Substitutions in a minibinder against a bacterial hydrogenase

The target is a bacterial hydrogenase with this sequence: MAQDTDRRLVRHGMVLFLLGLMTGTQQRRFTNMRMALSAHLEGVMNGTFLMALGATWGQVNLPRRIGQATRWAALYGTYGNWLFTTLGAALGTAAANPTLSQGHHGTPRQEKVVLLGFRSMRYAFLTAVVLILVGLSRPKTKSTQAEQQHANSQSVEPPTLQVV

The starting minibinder has this sequence: HHDDDDDDEEEELFAELGELAIRLVGKIFDGDGDDARDEIRSLARRLKRVLNRLRDFAEENGLQPAVDASKAAVKLLEIVMRN

Predicted starting complex, target first:
């Protein structure tokens, strides 16, 4: 059970889920409340994606370096989806999500930053999804057995200051 | 379970999603054996159902970034359900 789980991804999923909920509690404080509603949903949905990815990581058969890159791309794509939509809601930018703009506009620099941020996270997320699908389709190799032995070493929880 | 005039179904869906996600993670970390696997599949199925309802809400409100995020999450939950 523990050897199939990436605990860091699960923890990030829980954090992003919470950020999504907090965006929802603050929705009326945003310049663009409709875009803030989208960010609210994105936080919980992307947080759930990371939890599920973490729970299934042992089934994603990728070389070690590519697997690390895939996890980082997934983190950037998920946090970025929430972050840049939230930033767009706060600044009132339109270009990245024109159907959600509600007549708001940011400064030209704000528009460029949010647009480029949103596009870059989209490419990162698409790349991560493709690599995850590849990893789910590959048969296991002998090196995968060594990686599972590492996960079985019970290194998931370093000593903490408190117990349950 | 309720038919009150409150149309805040989305708030109930967020609460249900949170509860199910926490339970799923807890079972994945703590559970062992066939009973735990059955519960994990059941929790993943319920999570998928809630996410699909939230996606429908996002579609009705034109919230395309949220629709896209939900599709990816649902696909991973389907993998959890198979295992």
């Amino acid at each position: 059970m523990a050897q199939d789980t990436d605990r860091r991804l699960v923890r990030h999923g829980m954090v992003l889920f919470l950020l999504g909920l907090m965006t929802g509690t603050q929705q009326r404080r945003f310049t663009n409340m409709r875009m803030a509603l989208s960010a609210h949903l994105e936080g919980v949905m992307n947080g759930t994606f990371l939890m599920a990815l973490g729970a299934t990581w042992g089934q994603v058969n990728l070389p070690r370096r590519i697997g690390q890159a895939t996890r980082w791309a997934a983190l950037y794509g998920t946090y970025g989806n929430w972050l840049f939509t939230t930033l767009g809601a706060a600044l009132g930018t339109a270009a990245a999500n024109p159907t959600l703009s509600q007549g708001h506009h940011g400064t030209p620099r704000q528009e460029k930053v949010v647009l480029l941020g949103f596009r870059s996270m989209r490419y990162a997320f698409l790349t991560a999804v493709v690599l995850i699908l590849v990893g789910l389709s590959r048969p296991k190799t002998k090196s995968t057995q060594a990686e599972q032995q590492h996960a079985n070493s019970q290194s998931v929880e370093p000593p903490t200051l408190q117990v349950v | 379970h309720h038919d009150d005039d409150d149309d805040d179904e989305e708030e109930e869906l967020f609460a249900e999603l949170g509860e199910l996600a926490i339970r799923l993670v807890g079972k994945i970390f703590d559970g062992d054996g066939d009973d735990a696997r059955d519960e994990i599949r059941s929790l993943a199925r319920r999570l998928k159902r809630v996410l699909n309802r939230l996606r429908d809400f996002a579609e009705e409100n034109g919230l395309q970034p949220a629709v896209d995020a939900s599709k990816a999450a649902v696909k991973l939950l389907e993998i959890v359900m198979r295992n």

Every structure and binding outcome here is a computed prediction, and none has been measured experimentally.

In the A58P variant, the predicted interaction with the target is greatly weakened. A58 sits in the binder's second helix and only grazes target L41, yet with proline there the model cannot place the binder reliably. So slight a contact is unlikely to explain the loss. Proline lacks the backbone NH that a helix uses for hydrogen bonding, so it probably distorts the helix that presents binder L54 and F57 to the target. The starting design remains the incumbent, the one on which the next substitution is made and against which it is judged.

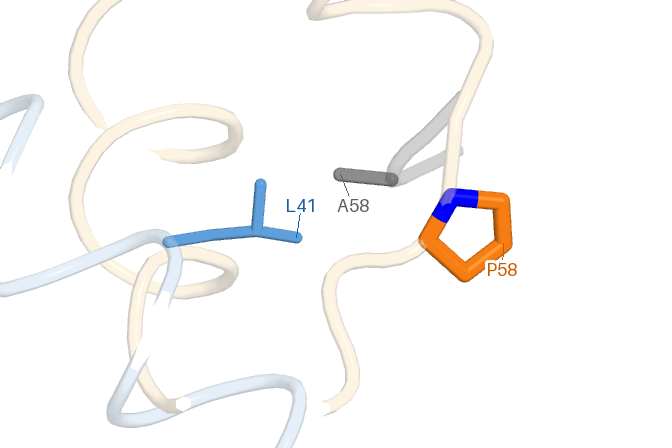
A58P is shown near target L41 with the variant laid onto the earlier design's pose, the old side chain in gray, the new one in orange and the target residue in blue. The close-ups each come from a single predicted structure, whose polar contacts are dashed; some don't hold up in repeat predictions, and the text doesn't count them.

Summed up briefly, the prediction for I40N is far worse. I40, also in the second helix, makes only glancing contact with target M1, and the asparagine variant has no dependable bound arrangement. The contacts do not explain this. One possibility is that isoleucine helps hold the binder's helices together, a job poorly suited to a polar residue with less taste for helices. I40 stays.

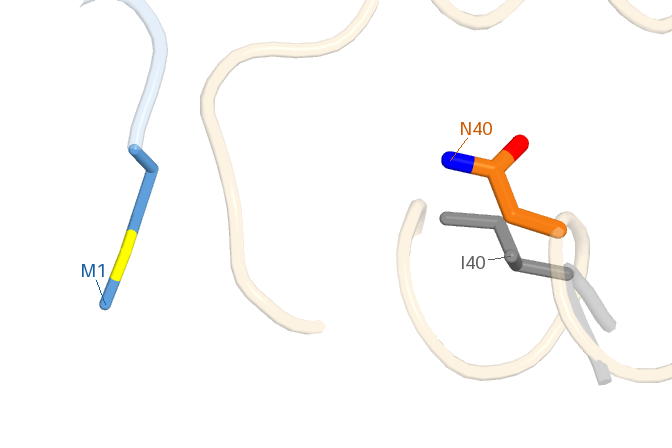
I40N is shown with target M1.

As far as predicted binding goes, A66M is detrimental. In the third helix, A66 rests against target L41, whereas methionine lies against target S38 and E42. Its neighbors are disturbed too: binder L63 loses target S38, and binder P65 loses target L100 and F118, although binder L47 gains target T48. The longer side chain appears to crowd a spot where alanine lets the two proteins sit close. The incumbent is unchanged.

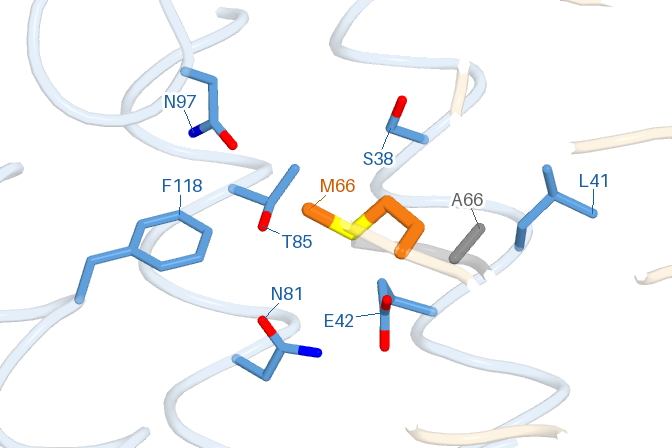
A66M is shown among target residues including S38, L41, E42 and F118.

When introduced into this binder, S70A improves predicted binding to the target. This third-helix position lies against target M45 both before and after, so the gain probably comes from the character of the contact. A serine hydroxyl is costly to bury against a nonpolar methionine, while alanine offers a plain methyl group and also favors a helix. The design carrying S70A becomes the incumbent.

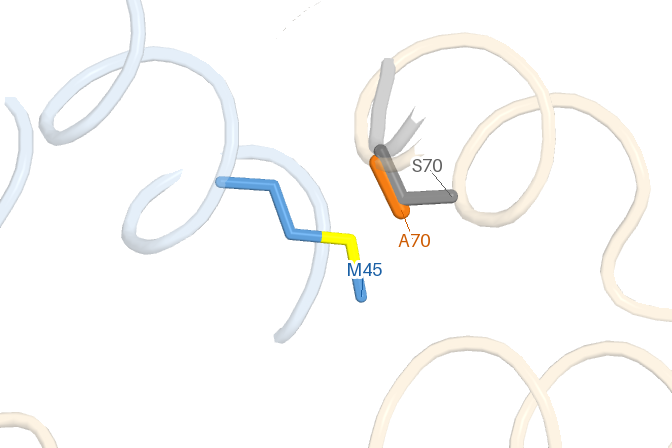
S70A is shown beside target M45.

In the I28V variant, the modelled interaction is weakened. Valine keeps the partners that isoleucine has at this first-helix position, target T5 and A55, but reaches them with one carbon fewer. Elsewhere, binder L63, L77 and I79 lose their respective contacts with target R34, T48 and T56, and a new hydrogen bond from the backbone of binder A66 to target E42 does not make up the difference. Such scattered changes suggest that the shorter side chain lets the whole binder settle differently. I28 is retained.

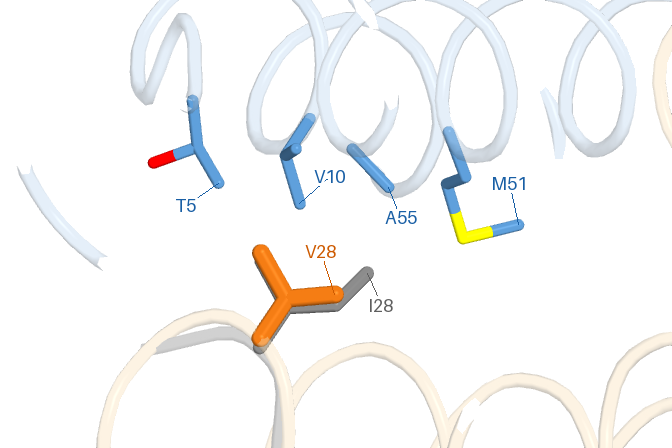
I28V is shown with target T5, V10, M51 and A55.

The short verdict on F29D is that predicted binding is much worse. In the incumbent, this first-helix phenylalanine lies against target R7, V10 and R11. Aspartate forms a salt bridge with R7 but gives up that packing. Nearby arginines can make an acidic residue look attractive, but they also have long hydrocarbon stems that an aromatic ring can cover. Here that coverage seems to be worth much more than a charge pair, and F29 stays.

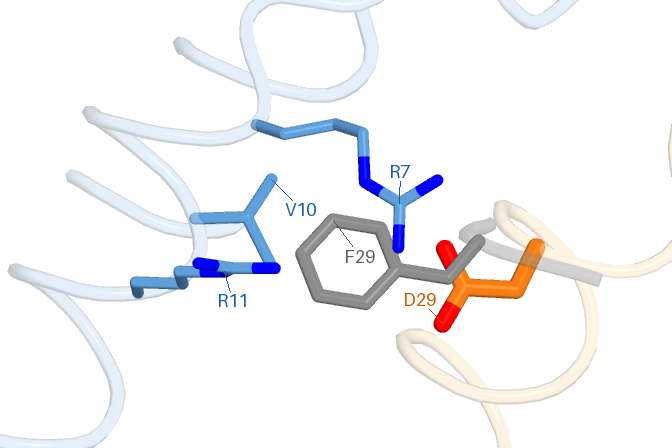
F29D is shown with target R7, V10 and R11.

Where binding the target is concerned, L54F is predicted to be strongly detrimental. L54, in the second helix, contacts target L41, and phenylalanine keeps that contact while adding target M45. At the same time, binder A21 loses target M51 and binder L77 loses target T48. The ring may act as a wedge, touching more of the target locally while holding the other two helices away from it. The incumbent keeps its leucine.

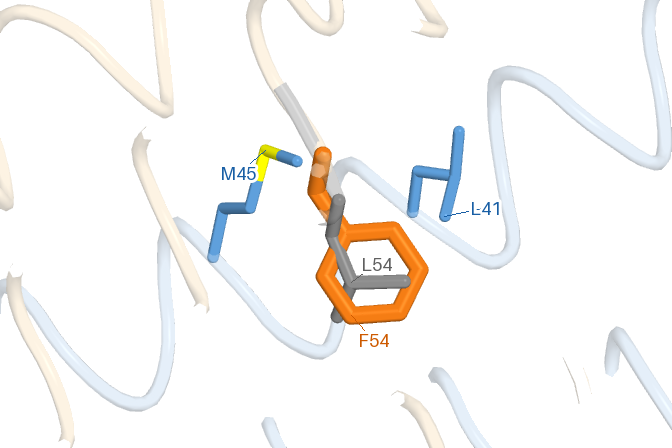
L54F is shown with target L41 and M45.

Placed in the incumbent, A69G impairs computed binding. A69, in the third helix, only brushes target M45, N46 and N81, and glycine is similarly loose against target M45, N46, F49 and F125. The backbone of binder P65 gains a hydrogen bond to target N81 and binder A66 meets target E42, but binder L77 and V80 lose target T48 and A52, respectively. With no side chain, glycine probably makes the helix more flexible and loosens the packing farther along it. The substitution is dropped.

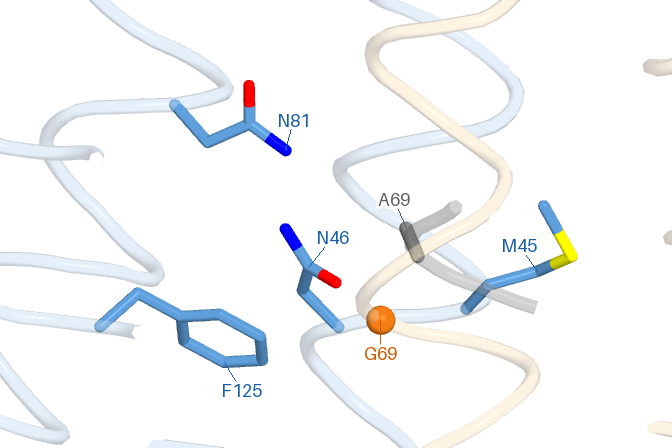
A69G is shown with target M45, N46, N81 and F125.

For binding to the target, L76Y is predicted to be very harmful. L76 extends from the third helix into a nonpolar patch formed by target F49, A52 and L53. With tyrosine there, the model finds no convincing way to dock the binder, so there are no new contacts to interpret. A likely explanation is that the rigid ring is too large for the space and brings a hydroxyl into oily surroundings. L76 is kept.

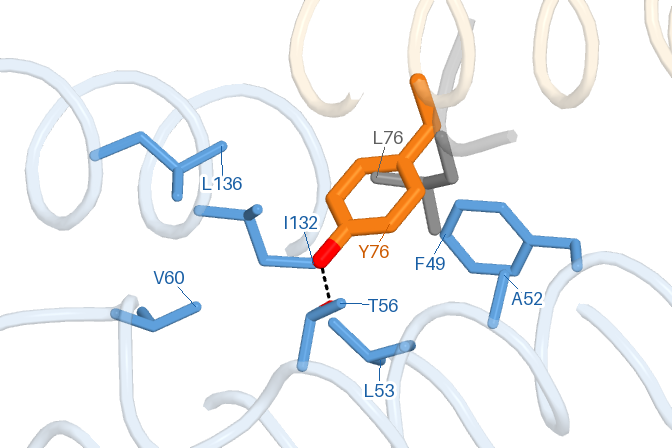
L76Y is shown among target residues including F49, A52, L53 and T56.

Here is the call for A69N: predicted binding is essentially flat. Where alanine makes only light contact, asparagine sits against target N46 and hydrogen bonds to both it and target N81, while binder P65 loses its contact with target E42. The new bonds may do little more than repay the cost of pulling polar groups out of water. Together with A69G, this suggests that position 69 benefits from having a side chain but has some freedom in its chemistry. The incumbent keeps alanine.

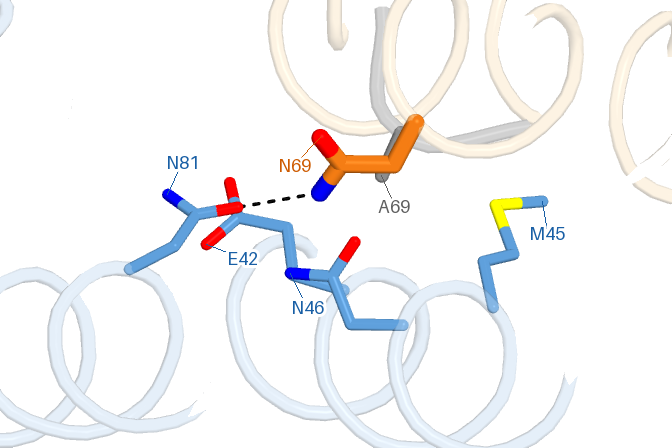
A69N is shown with target E42, M45, N46 and N81.

In the A66H variant, the interaction is predicted to weaken. Histidine exchanges alanine's contact with target L41 for packing against target S38, E42 and F118, plus a hydrogen bond to E42. Binder L63 gains target L100, and binder A69 gains target N46 and F125, but binder P65 loses target E42 and F118, and binder I28 loses target A55. Methionine and histidine differ chemically, yet both give up L41 and disturb P65, which points to size as the shared problem. A66 stays.

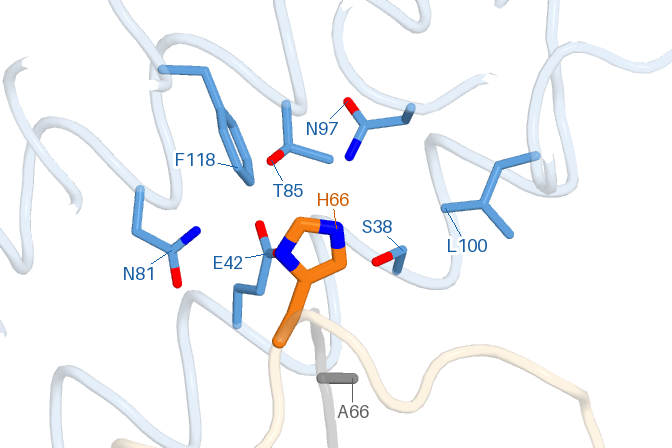
A66H is shown among target residues including S38, E42, L100 and F118.

In a word, the prediction for G18T is better. G18, in the first helix, scarcely reaches target F17, whereas threonine packs against it. The backbone of binder F29 also gains a hydrogen bond to target R7. Threonine probably fills a space that glycine leaves empty, and it may steady the helix as well. G18T joins S70A in the new incumbent.

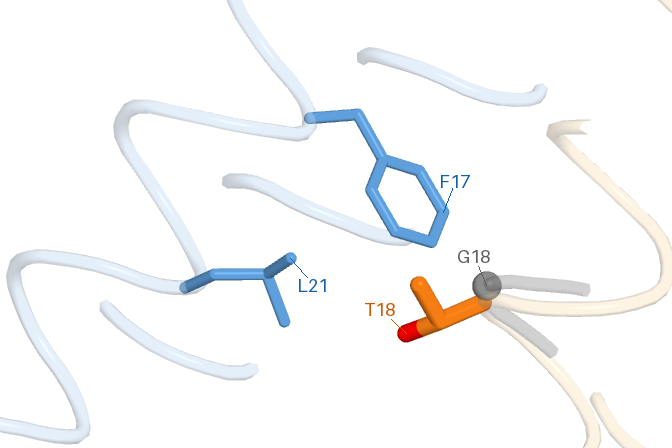
G18T is shown with target F17 and L21.

As far as modelled binding goes, N61W is roughly neutral. This residue, at the end of the second helix, hydrogen bonds to target R34 through its backbone, and tryptophan does the same. The large ring picks up no packing of its own, and binder L63 loses its contact with R34. Because the bond belongs to the main chain, the identity of the side chain seems to matter little. N61W is not carried forward.

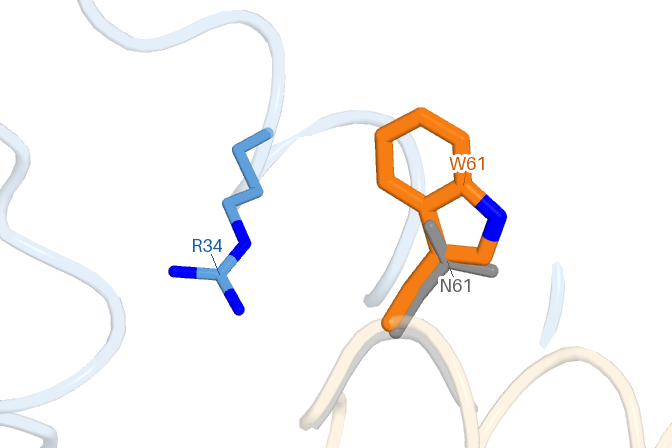
N61W is shown beside target R34.

When introduced into the incumbent, D68E has little effect on predicted binding. Aspartate at this third-helix position lies just within reach of target R122, and so does glutamate. The charge is the same and the extra length produces no salt bridge, which presumably leaves the target facing much the same surface. D68 remains.

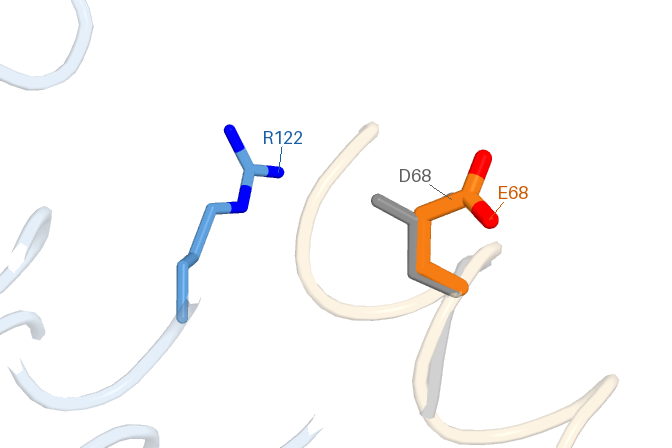
D68E is shown beside target R122.

For predicted binding to the target, A21V is harmful. A21, in the first helix, fits against target F17 and M51, and valine keeps both while adding target M14. In the second helix, however, binder L51 loses target M45 and binder L54 loses target L41. As with L54F, extra bulk at a position that is already packed seems to cost contacts elsewhere, and valine's branched shape is also less comfortable in a helix. The incumbent keeps A21.

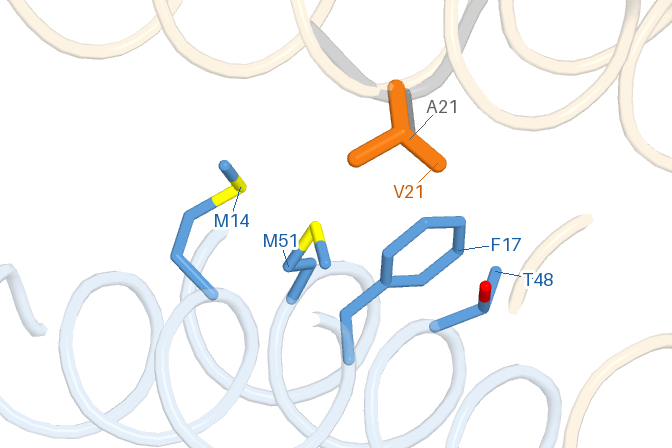
A21V is shown with target M14, F17, T48 and M51.

The call for E10R is that computed binding is about level. Both glutamate and arginine at this first-helix position merely skim target L37. That the charge can be reversed with so little consequence suggests a position at the rim of the interface, without an important charged partner. The incumbent stands.

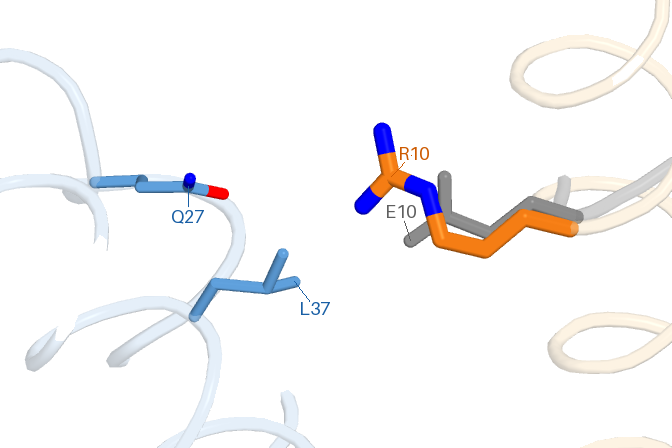
E10R is shown with target Q27 and L37.

In the R55K variant, the predicted interaction with the target is preserved. Arginine in the second helix has only marginal contact with target M45, and lysine behaves alike. Both are long and positively charged, and neither appears to contribute much to the interface. R55 is left in place.

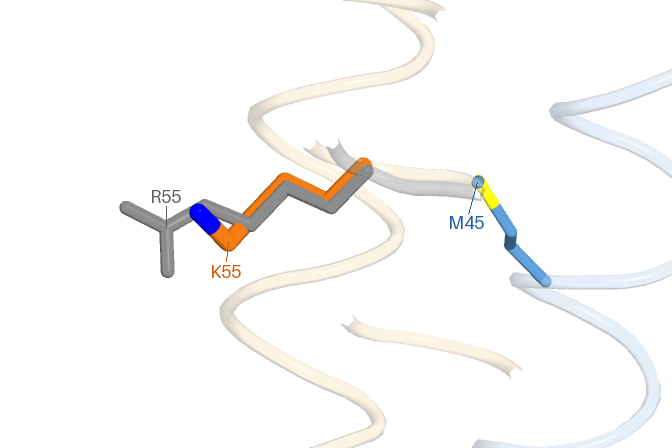
R55K is shown beside target M45.

Put in one word, the prediction for P65K is neutral. P65, at the start of the third helix, rests against target E42, L100 and F118. Lysine keeps F118, packs against target N97, and hydrogen bonds to N97 and to the backbone of target A96. Binder L63 swaps target R34 for L100, and binder A73 gains target T48. The gains and losses appear to cancel, and the incumbent keeps its proline.

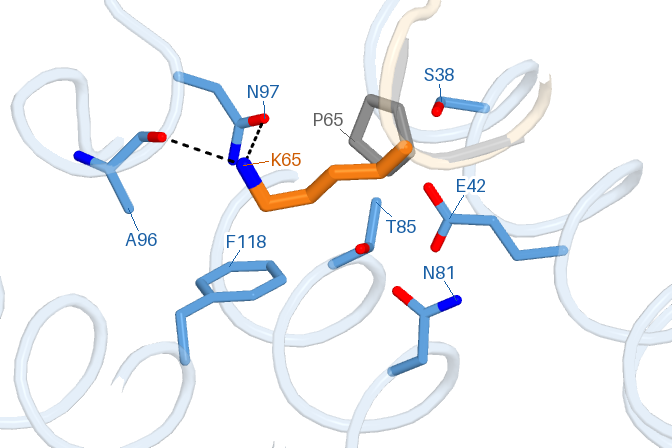
P65K is shown among target residues including E42, A96, N97 and F118.

The best design overall carries G18T and S70A, and it is predicted to bind far better than the starting design, with a confidently modelled interface. Its sequence is: HHDDDDDDEEEELFAELTELAIRLVGKIFDGDGDDARDEIRSLARRLKRVLNRLRDFAEENGLQPAVDAAKAAVKLLEIVMRN

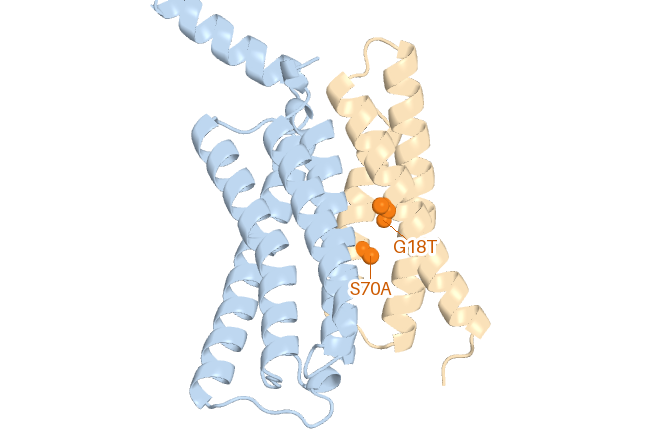
The whole final complex is shown with the target in pale blue, the binder in pale orange and the side chains that differ from the start, T18 and A70, as orange spheres.

The predictions favor a binder that lays a broad, mostly nonpolar face against this target's helices. On the binder's first helix, F14, L17, T18, A21, V25, I28 and F29 cover a surface that includes target V10, M14, F17, V44, M51 and A55. On the second, L51, L54 and F57 meet target L37, L41, M45 and T48, with binder L63 in the following loop reaching target R34, L37 and S38. On the third, A72, A73, L76, L77, I79 and V80 cover the region around target F49, A52, L53 and T56. Many of these positions are never varied, so their importance is inferred from contacts alone.

Within that face, the predictions favor closely matched size. They prefer an aromatic ring to an acid at binder position 29, isoleucine to valine at 28, and leucine to the aromatic residues tried at 54 and 76. Alanine suits the apparently tight positions 21 and 66 and is preferred to serine at 70, while threonine does better than glycine at 18, where there seems to be room beside target F17. Binder positions 10, 55, 61, 65 and 68 tolerate the substitutions tried, and 69 accepts asparagine, all without a clear gain.

The changes to avoid are added bulk where the fit is already snug, proline at 58 or glycine at 69 within the helices, and a polar replacement such as asparagine for I40, even though those three positions have little contact with the target. No design that adds a side-chain hydrogen bond or salt bridge at the substituted position improves predicted binding, so the predictions favor close, well-fitted packing from intact helices as the first priority.